Minibinder variants against a MazG-like nucleotide pyrophosphohydrolase

The target is the MazG-like nucleotide pyrophosphohydrolase from Beephvirinae.

Target sequence: MLDLDFKKAQELVAEAIASKGDGFVYEKAGGISCQYVHGITQTWDDIMEEYENDYSTAVTGCLVGDALKRGGIPIEVLGNEYVNDSGSDELLSTLQSKDFLRVSERARYYLSDVQASQDYGVPWGKANELALQGKQFRPVLDEDGEPTGEFREYQAWTEEKTSDVPH

Starting binder sequence: RRRRAKPPSRDLVRRLFAFRRENIPQDASFDEILEFFERRRESGDFTGVSEAEFEEIFRLFRELRRDLDEVEEARRRQQ

Folding the sequences together gives this model.
Amino acid sequence: MLDLDFKKAQELVAEAIASKGDGFVYEKAGGISCQYVHGITQTWDDIMEEYENDYSTAVTGCLVGDALKRGGIPIEVLGNEYVNDSGSDELLSTLQSKDFLRVSERARYYLSDVQASQDYGVPWGKANELALQGKQFRPVLDEDGEPTGEFREYQAWTEEKTSDVPH
Amino acid sequence: RRRRAKPPSRDLVRRLFAFRRENIPQDASFDEILEFFERRRESGDFTGVSEAEFEEIFRLFRELRRDLDEVEEARRRQQ
């Protein structure tokens, strides 16, 4: 059981960043949304007439996936087809519902902010720097909701109203 | 290990998590999630969706739970 408060989340994220460097930019597989796990292969089983997943070449992908793997979450869970490319809030709720972790509200917001910036191509070190302040880099949208091509810092949350008790 | 003949669509998964977010507490266990579905099915209250959609979402939660149970079982056998 992983107890994921804000401090623990920061530790795991810092370890993930240290492994690849502050300047690392996550590259989406095939231009699709971010994935927690890459490199899952499939083998057709002629007897069962179904595909079987092979995780022997699987590796973590995005920052949240790498951090949670370092926290002891099995790669087969992170790579599950229902969750592998879901948002971090959906992933954390699923893991909590199955008792893989308990997570604080503060940790949820922090990890969501890190993931959001990463998904726009922000290097991991900068994504983390902003998330520690409750901020993200977000695209600037025009009146019709279309991207202008510019980015700005966005204040997503503040600490004073956020519980850090894992549950 | 076991896999469906094709993975669920992203749109279907998105609807599953939206339904959970709107109707089920964020800190609910899988047992509590499944109890929610059983209780609503028995009462005929499908919580703002059609009966067909309700049953599909319920099935997806059961499949997700089963997938995660299989991971736990496999890891336990290797210890």
């Amino acid at each position: 059981m992983l107890d994921l408060d804000f401090k623990k989340a920061q530790e795991l994220v810092a370890e993930a960043i240290a492994s690849k460097g502050d300047g690392f930019v996550y590259e989406k597989a095939g231009g699709i949304s971010c994935q927690y796990v890459h490199g899952i292969t499939q083998t057709w089983d002629d007897i069962m007439e179904e595909y079987e997943n092979d995780y022997s070449t699987a590796v973590t992908g995005c920052l949240v996936g790498d951090a949670l793997k370092r926290g002891g979450i099995p790669i087969e869970v992170l790579g599950n087809e229902y969750v592998n490319d879901s948002g971090s809030d959906e992933l954390l709720s699923t893991l909590q519902s199955k008792d893989f972790l308990r997570v604080s509200e503060r940790a949820r917001y922090y990890l969501s902010d890190v993931q959001a910036s990463q998904d726009y191509g922000v290097p991991w070190g900068k994504a983390n720097e902003l998330a520690l302040q409750g901020k993200q880099f977000r695209p600037v949208l025009d009146e019709d909701g279309e991207p202008t091509g510019e980015f700005r810092e966005y204040q997503a949350w503040t600490e004073e109203k956020t519980s850090d008790v894992p549950h | 290990r076991r896999r469906r003949a094709k993975p669920p669509s992203r749109d279907l998964v998105r609807r599953l998590f939206a339904f959970r977010r709107e109707n089920i507490p964020q800190d609910a266990s899988f047992d509590e999630i499944l109890e929610f579905f059983e209780r609503r099915r028995e009462s005929g209250d499908f919580t703002g969706v059609s009966e067909a959609e309700f049953e599909e979402i319920f099935r997806l939660f059961r499949e997700l739970r089963r997938d995660l149970d299989e991971v736990e079982e496999a890891r336990r056998r290797q210890q």

Every structure and outcome here is a model's prediction, not a measurement.

The first variant carries R20Y, in helix 1 of the binder, and predicted binding moves sharply downward from the starting design, which remains the baseline. The arginine rests against target S93 and hydrogen bonds to target S97, whereas the tyrosine variant cannot be placed on the target with confidence. A rigid ring may be unable to follow the path that a long, flexible side chain takes to these serines.

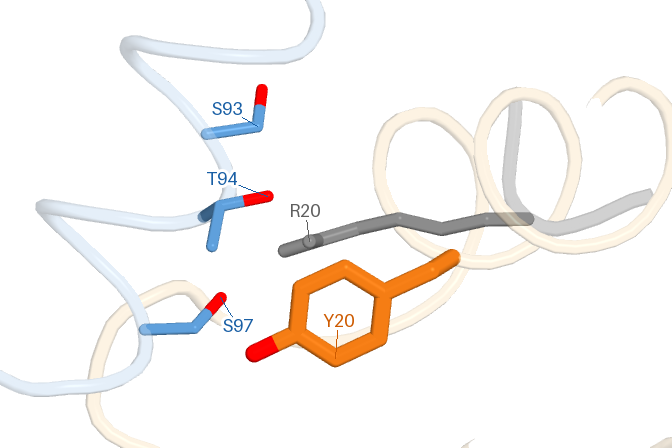
R20Y laid onto the earlier pose, with the old side chain in gray, the new one in orange and target S93, T94 and S97 in blue. In every panel, a dashed line is a polar contact in that particular model; only those that persist from model to model count as bonds in the text.

The predicted effect of E63W, in helix 3, on binding is strongly negative. In the baseline, the glutamate both lies against target Y82 and hydrogen bonds to it. With tryptophan, the model finds no reliable arrangement of the complex. The likely cost is the loss of a hydrogen bond acceptor, together with much more bulk beside the tyrosine.

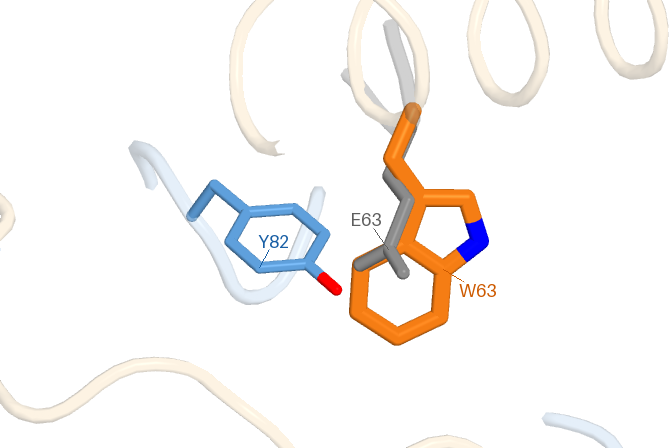
E63W beside target Y82.

Scoring R1S, in the binder's N-terminal loop, suggests better binding to the target, and this variant becomes the baseline. The arginine only grazes target Y51, E52 and N53, and the serine keeps just a faint contact with E52. Neither residue makes a substantial interaction, so the contacts do not explain the gain.

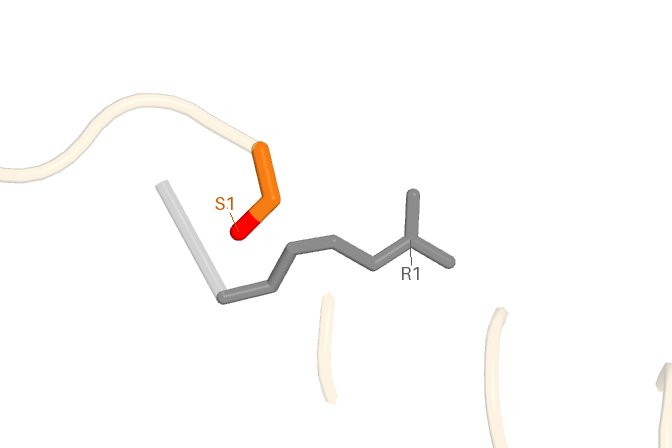
R1S, with the old binder laid onto the new pose and no target residue near enough to draw.

Per the model, binding after R75K, in helix 3, falls far below the baseline. The arginine leans on target P74 and forms a salt bridge with target E76. Lysine keeps the proline contact but loses the bridge. Positive charge alone therefore seems insufficient here, and the longer reach or broader guanidinium group of arginine may be what counts.

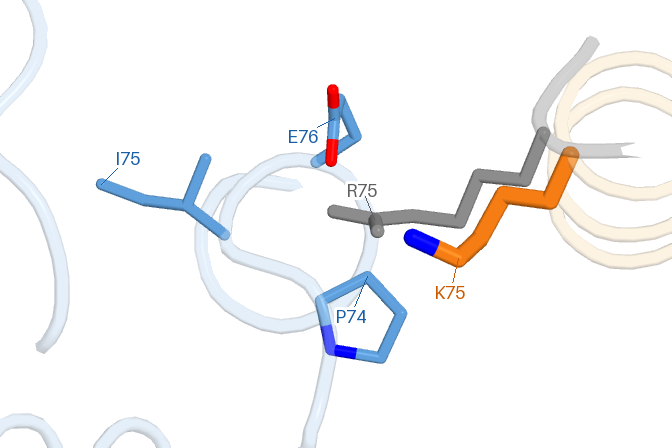
R75K with target P74, I75 and E76.

The combined effect of L64R and L68I, both in helix 3, on computed binding is strongly negative. Binder L64 sits against target Y82 and T94, while binder L68 fits against target V77, K98 and F100. The double mutant has no dependable placement. A charge in this largely nonpolar patch could be responsible, as could a beta-branched side chain that fits the helix less well, and the variant does not separate the two.

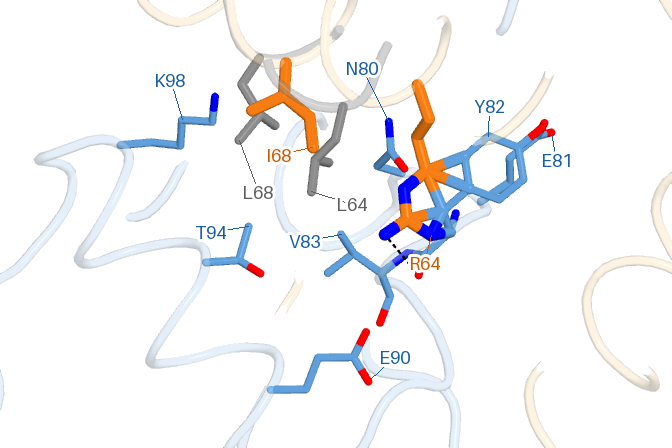
L64R and L68I among target residues including Y82, T94 and K98.

Modelling F17I, in helix 1, suggests much poorer binding to the target. The phenylalanine lies against target E90, and with isoleucine the model cannot settle on how the two proteins meet. Both residues are hydrophobic, which points to shape as the issue: isoleucine branches close to the backbone and offers no flat face to lay against the target.

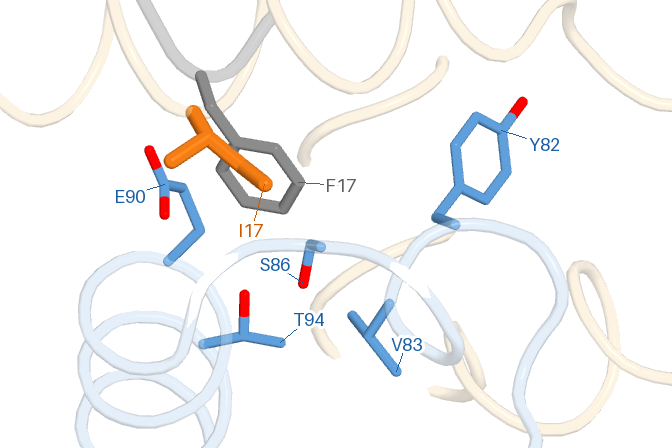
F17I laid onto the earlier pose, with target Y82, V83, S86, E90 and T94.

After R20L, in helix 1, modelled binding drops steeply relative to the baseline. The complex is again too uncertain to show what replaces the arginine's contacts with target S93 and S97. Leucine suits a helix, but its side chain cannot hydrogen bond. Taken with the tyrosine result, this suggests that the position needs length, flexibility and a polar tip together.

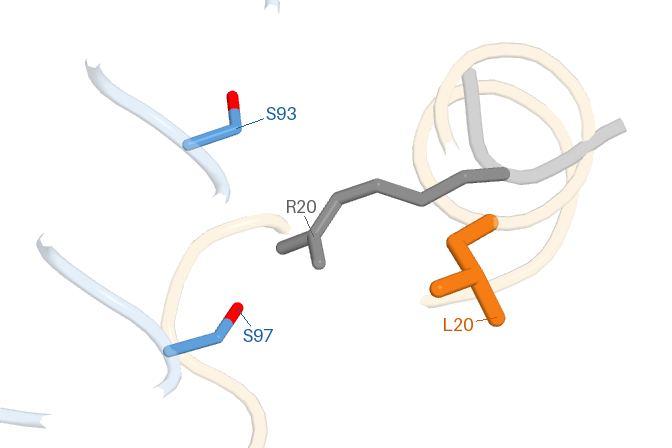
R20L laid onto the earlier pose, beside target S93 and S97.

The expected effect of F30N, in helix 2, on binding is negative. Phenylalanine rests on target S97 and K98, while asparagine rests only on K98, although the hydrogen bond between its backbone and that of S97 survives. Binder R20 and A28 both lose their hydrogen bonds to S97. A new backbone hydrogen bond from binder S1 to target N53 and a contact between binder F17 and target S86 do not compensate. The ring probably helps seat this part of the binder against the target helix.

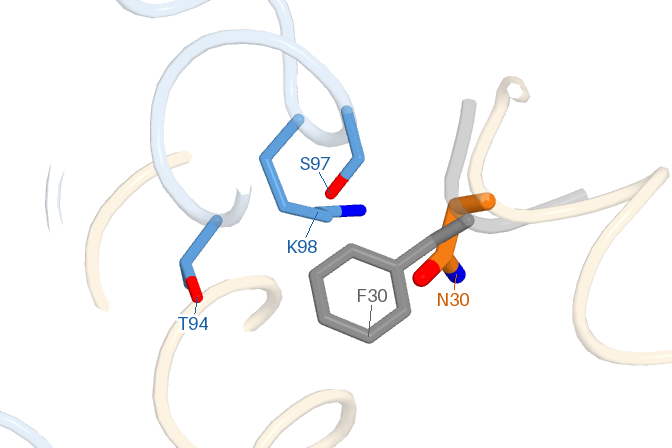
F30N with target T94, S97 and K98.

Scoring I33N, also in helix 2, points to far poorer binding. Either residue only brushes target S97, but contacts shift elsewhere. Binder V13 leaves target Y82, binder Q26 leaves target R108, and binder R20 loses its hydrogen bond to target S97. Meanwhile binder R2 and R21 gain salt bridges with target E50 and D89, respectively, and binder R10 settles against target D85. The isoleucine may support the binder's own fold, so that a polar replacement disturbs the interface indirectly.

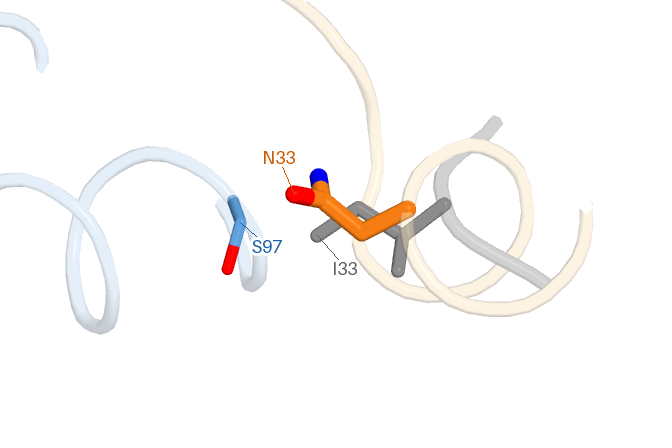
I33N near target S97.

Per the model, binding after R65N, in helix 3, moves upward, and the mutation joins R1S in the baseline. The arginine has only marginal contact with target K98, whereas the asparagine hydrogen bonds to it. Binder E72 loses its salt bridge with the same lysine. Replacing a positive charge near K98 with a neutral hydrogen bond acceptor plausibly outweighs that loss.

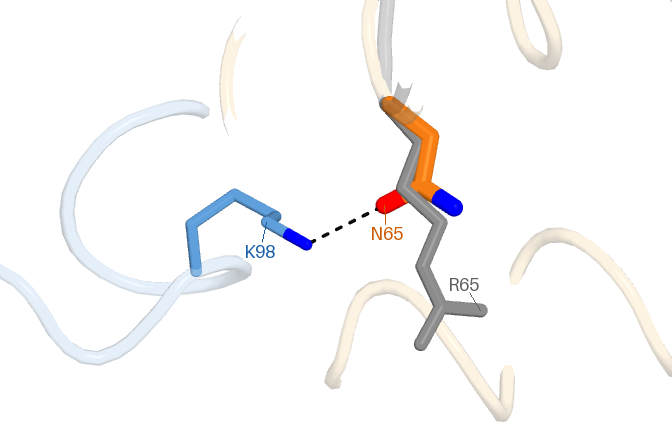
R65N beside target K98.

The predicted effect of Q26E, in the loop between helices 1 and 2, is neutral, and the baseline keeps glutamine. Both residues lie against target R108, and the glutamate adds a salt bridge to it. The charges are complementary, but the pairing may do little more than repay the cost of drawing charged groups away from water.

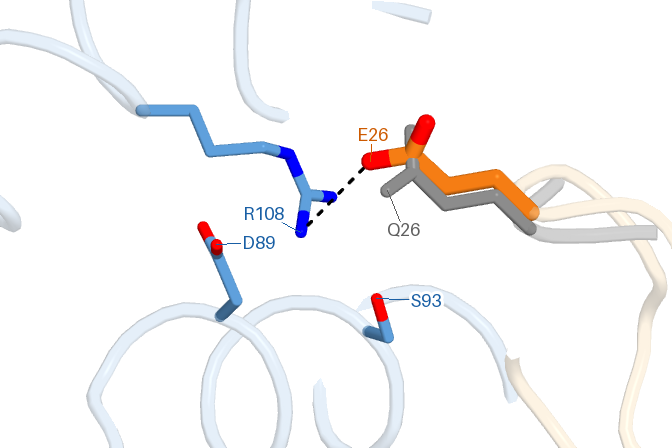
Q26E with target D89, S93 and R108.

Scoring S1R and R2S together, at the binder's N-terminus, suggests essentially unchanged binding, and neither is carried forward. In the baseline, binder S1 skims target E52 and binder R2 skims target Y51 and E52. The new R1 lies against E52 and forms a salt bridge with it, while the new S2 hydrogen bonds to target N53, including backbone to backbone. These added contacts may count for little because the end of a chain tends to be mobile.

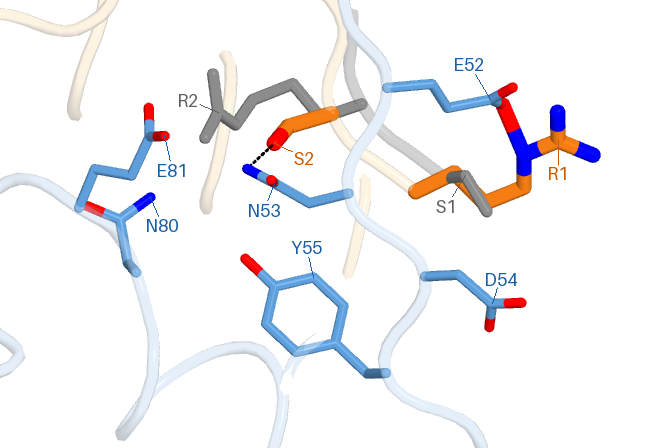
S1R and R2S with target residues including E52, N53 and E81.

With S1K, in the same loop, modelled binding moves neither up nor down to any clear degree, so the serine stays. Lysine makes fuller contact with target E52 than serine does, though without a salt bridge. Since a basic residue is tolerated here, the earlier gain from R1S is hard to attribute simply to removing a positive charge.

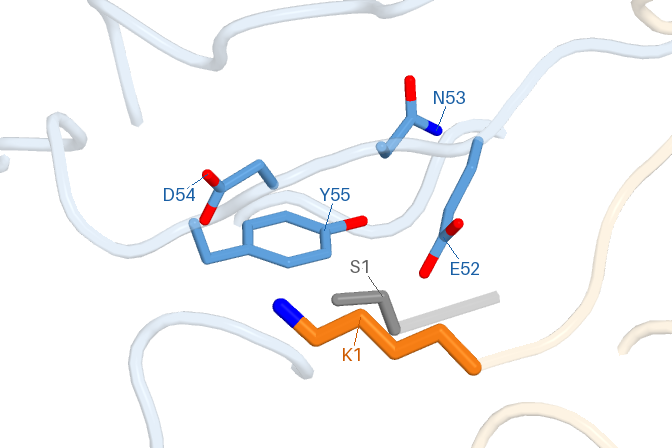
S1K with target E52, N53, D54 and Y55.

The computed effect of R4K, also in the N-terminal loop, is neutral, and the baseline retains arginine. Binder R4 forms a backbone hydrogen bond with target Y51 and a salt bridge with target E81. Lysine has neither and makes only glancing contact with E81. That both interactions can go at no clear cost suggests that they bear little of the load.

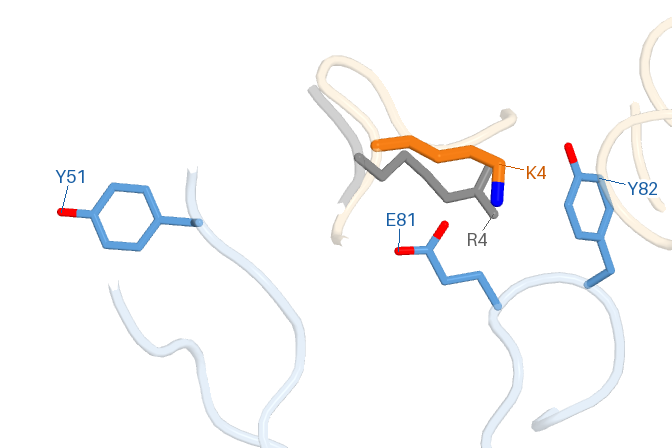
R4K with target Y51, E81 and Y82.

Modelling A28H, in the loop before helix 2, suggests about the same binding, and the mutation is not kept. Alanine and histidine both hydrogen bond to target S97 through their backbone. The larger side chain adds no contact with the target, which probably explains why the exchange matters so little.

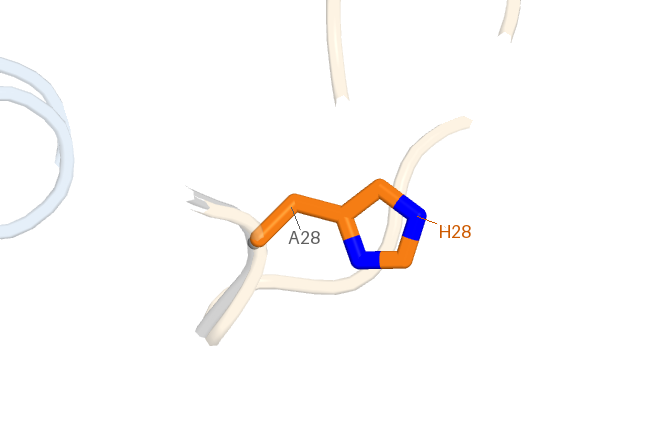
A28H, with no target residue near enough to draw.

Per the model, binding after R21K, in helix 1, stays roughly level, leaving the baseline as it is. The arginine's salt bridge with target E90 gives way to a slight contact between lysine and target D89, and binder R4 loses its backbone hydrogen bond with target Y51. This salt bridge appears dispensable, so the same conservative exchange can have very different consequences at binder positions 21 and 75.

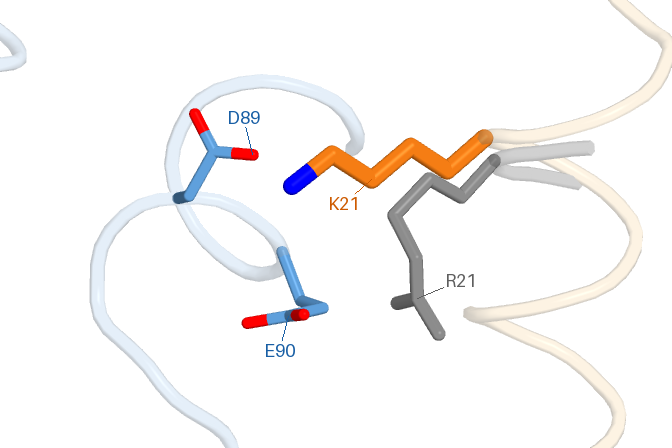
R21K near target D89 and E90.

The joint effect of F17H in helix 1 and L60G in helix 3 on predicted binding is positive, and both enter the baseline. Histidine keeps the phenylalanine's contact with target E90, adds one with target S86 and hydrogen bonds to the backbone of target Y82. At binder position 60, leucine lies against Y82, while glycine hardly reaches it. Histidine may help by offering a flat ring with a polar edge, and glycine may give the tyrosine room, but neither is tested alone, so the gain belongs to the pair.

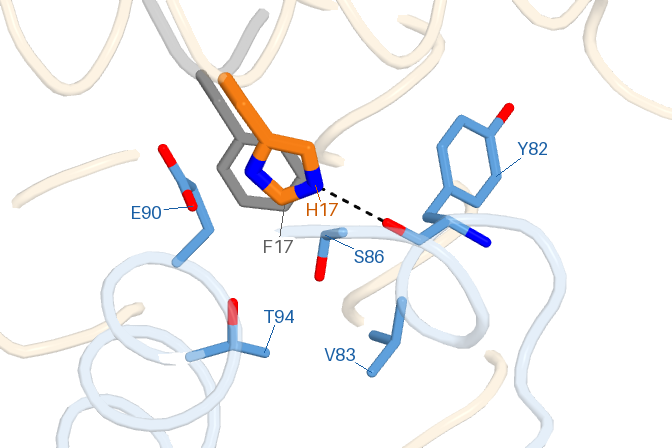
F17H with target Y82, V83, S86, E90 and T94.

The best design overall combines R1S, F17H, L60G and R65N. It is predicted to bind far better than the starting design, and its interface is modelled with confidence.

Final binder sequence: SRRRAKPPSRDLVRRLHAFRRENIPQDASFDEILEFFERRRESGDFTGVSEAEFEEIFRGFRELNRDLDEVEEARRRQQ

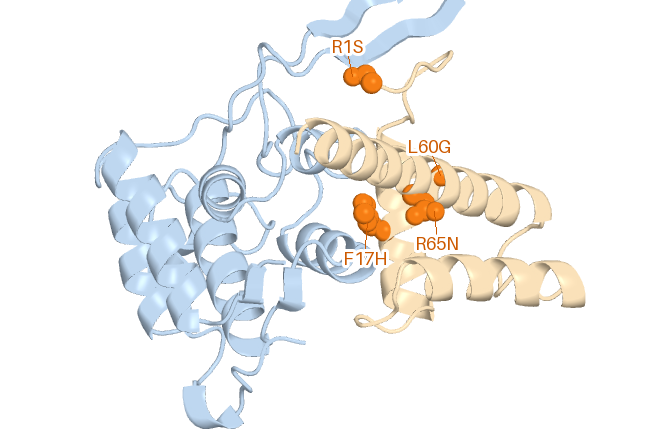
The whole final complex, with the target in pale blue, the binder in pale orange and the side chains that differ from the start as orange spheres.

The predictions favor a binder that surrounds target Y82 with a mix of nonpolar contacts and hydrogen bonds. In the best design, binder P8, V13, L16 and L64 supply the former, and E63 and H17 the latter. Glutamate is much preferred to tryptophan at position 63. Position 17 appears to want a flat ring, with histidine there and glycine at 60 the best combination tried.

Along the target helix from S93 to K98, the predictions favor a long, polar arginine at binder position 20, an aromatic ring at 30, a hydrophobic residue at 33 and a neutral hydrogen bond partner for K98 at 65. They also favor keeping the binder's leucines at 64 and 68, tested only as a pair, and arginine at 75 beside target P74. That arginine's salt bridge with target E76 is absent from the final model, so the reason for the preference remains uncertain.

Serine is favored over the starting arginine at binder position 1, though lysine does about as well as serine, and the mutations tried at 2, 4, 21, 26 and 28 leave predicted binding much the same, even when salt bridges come or go. The changes to avoid, according to the model, are tyrosine or leucine at 20, isoleucine at 17, tryptophan at 63, asparagine at 30 or 33, lysine at 75, and arginine at 64 combined with isoleucine at 68.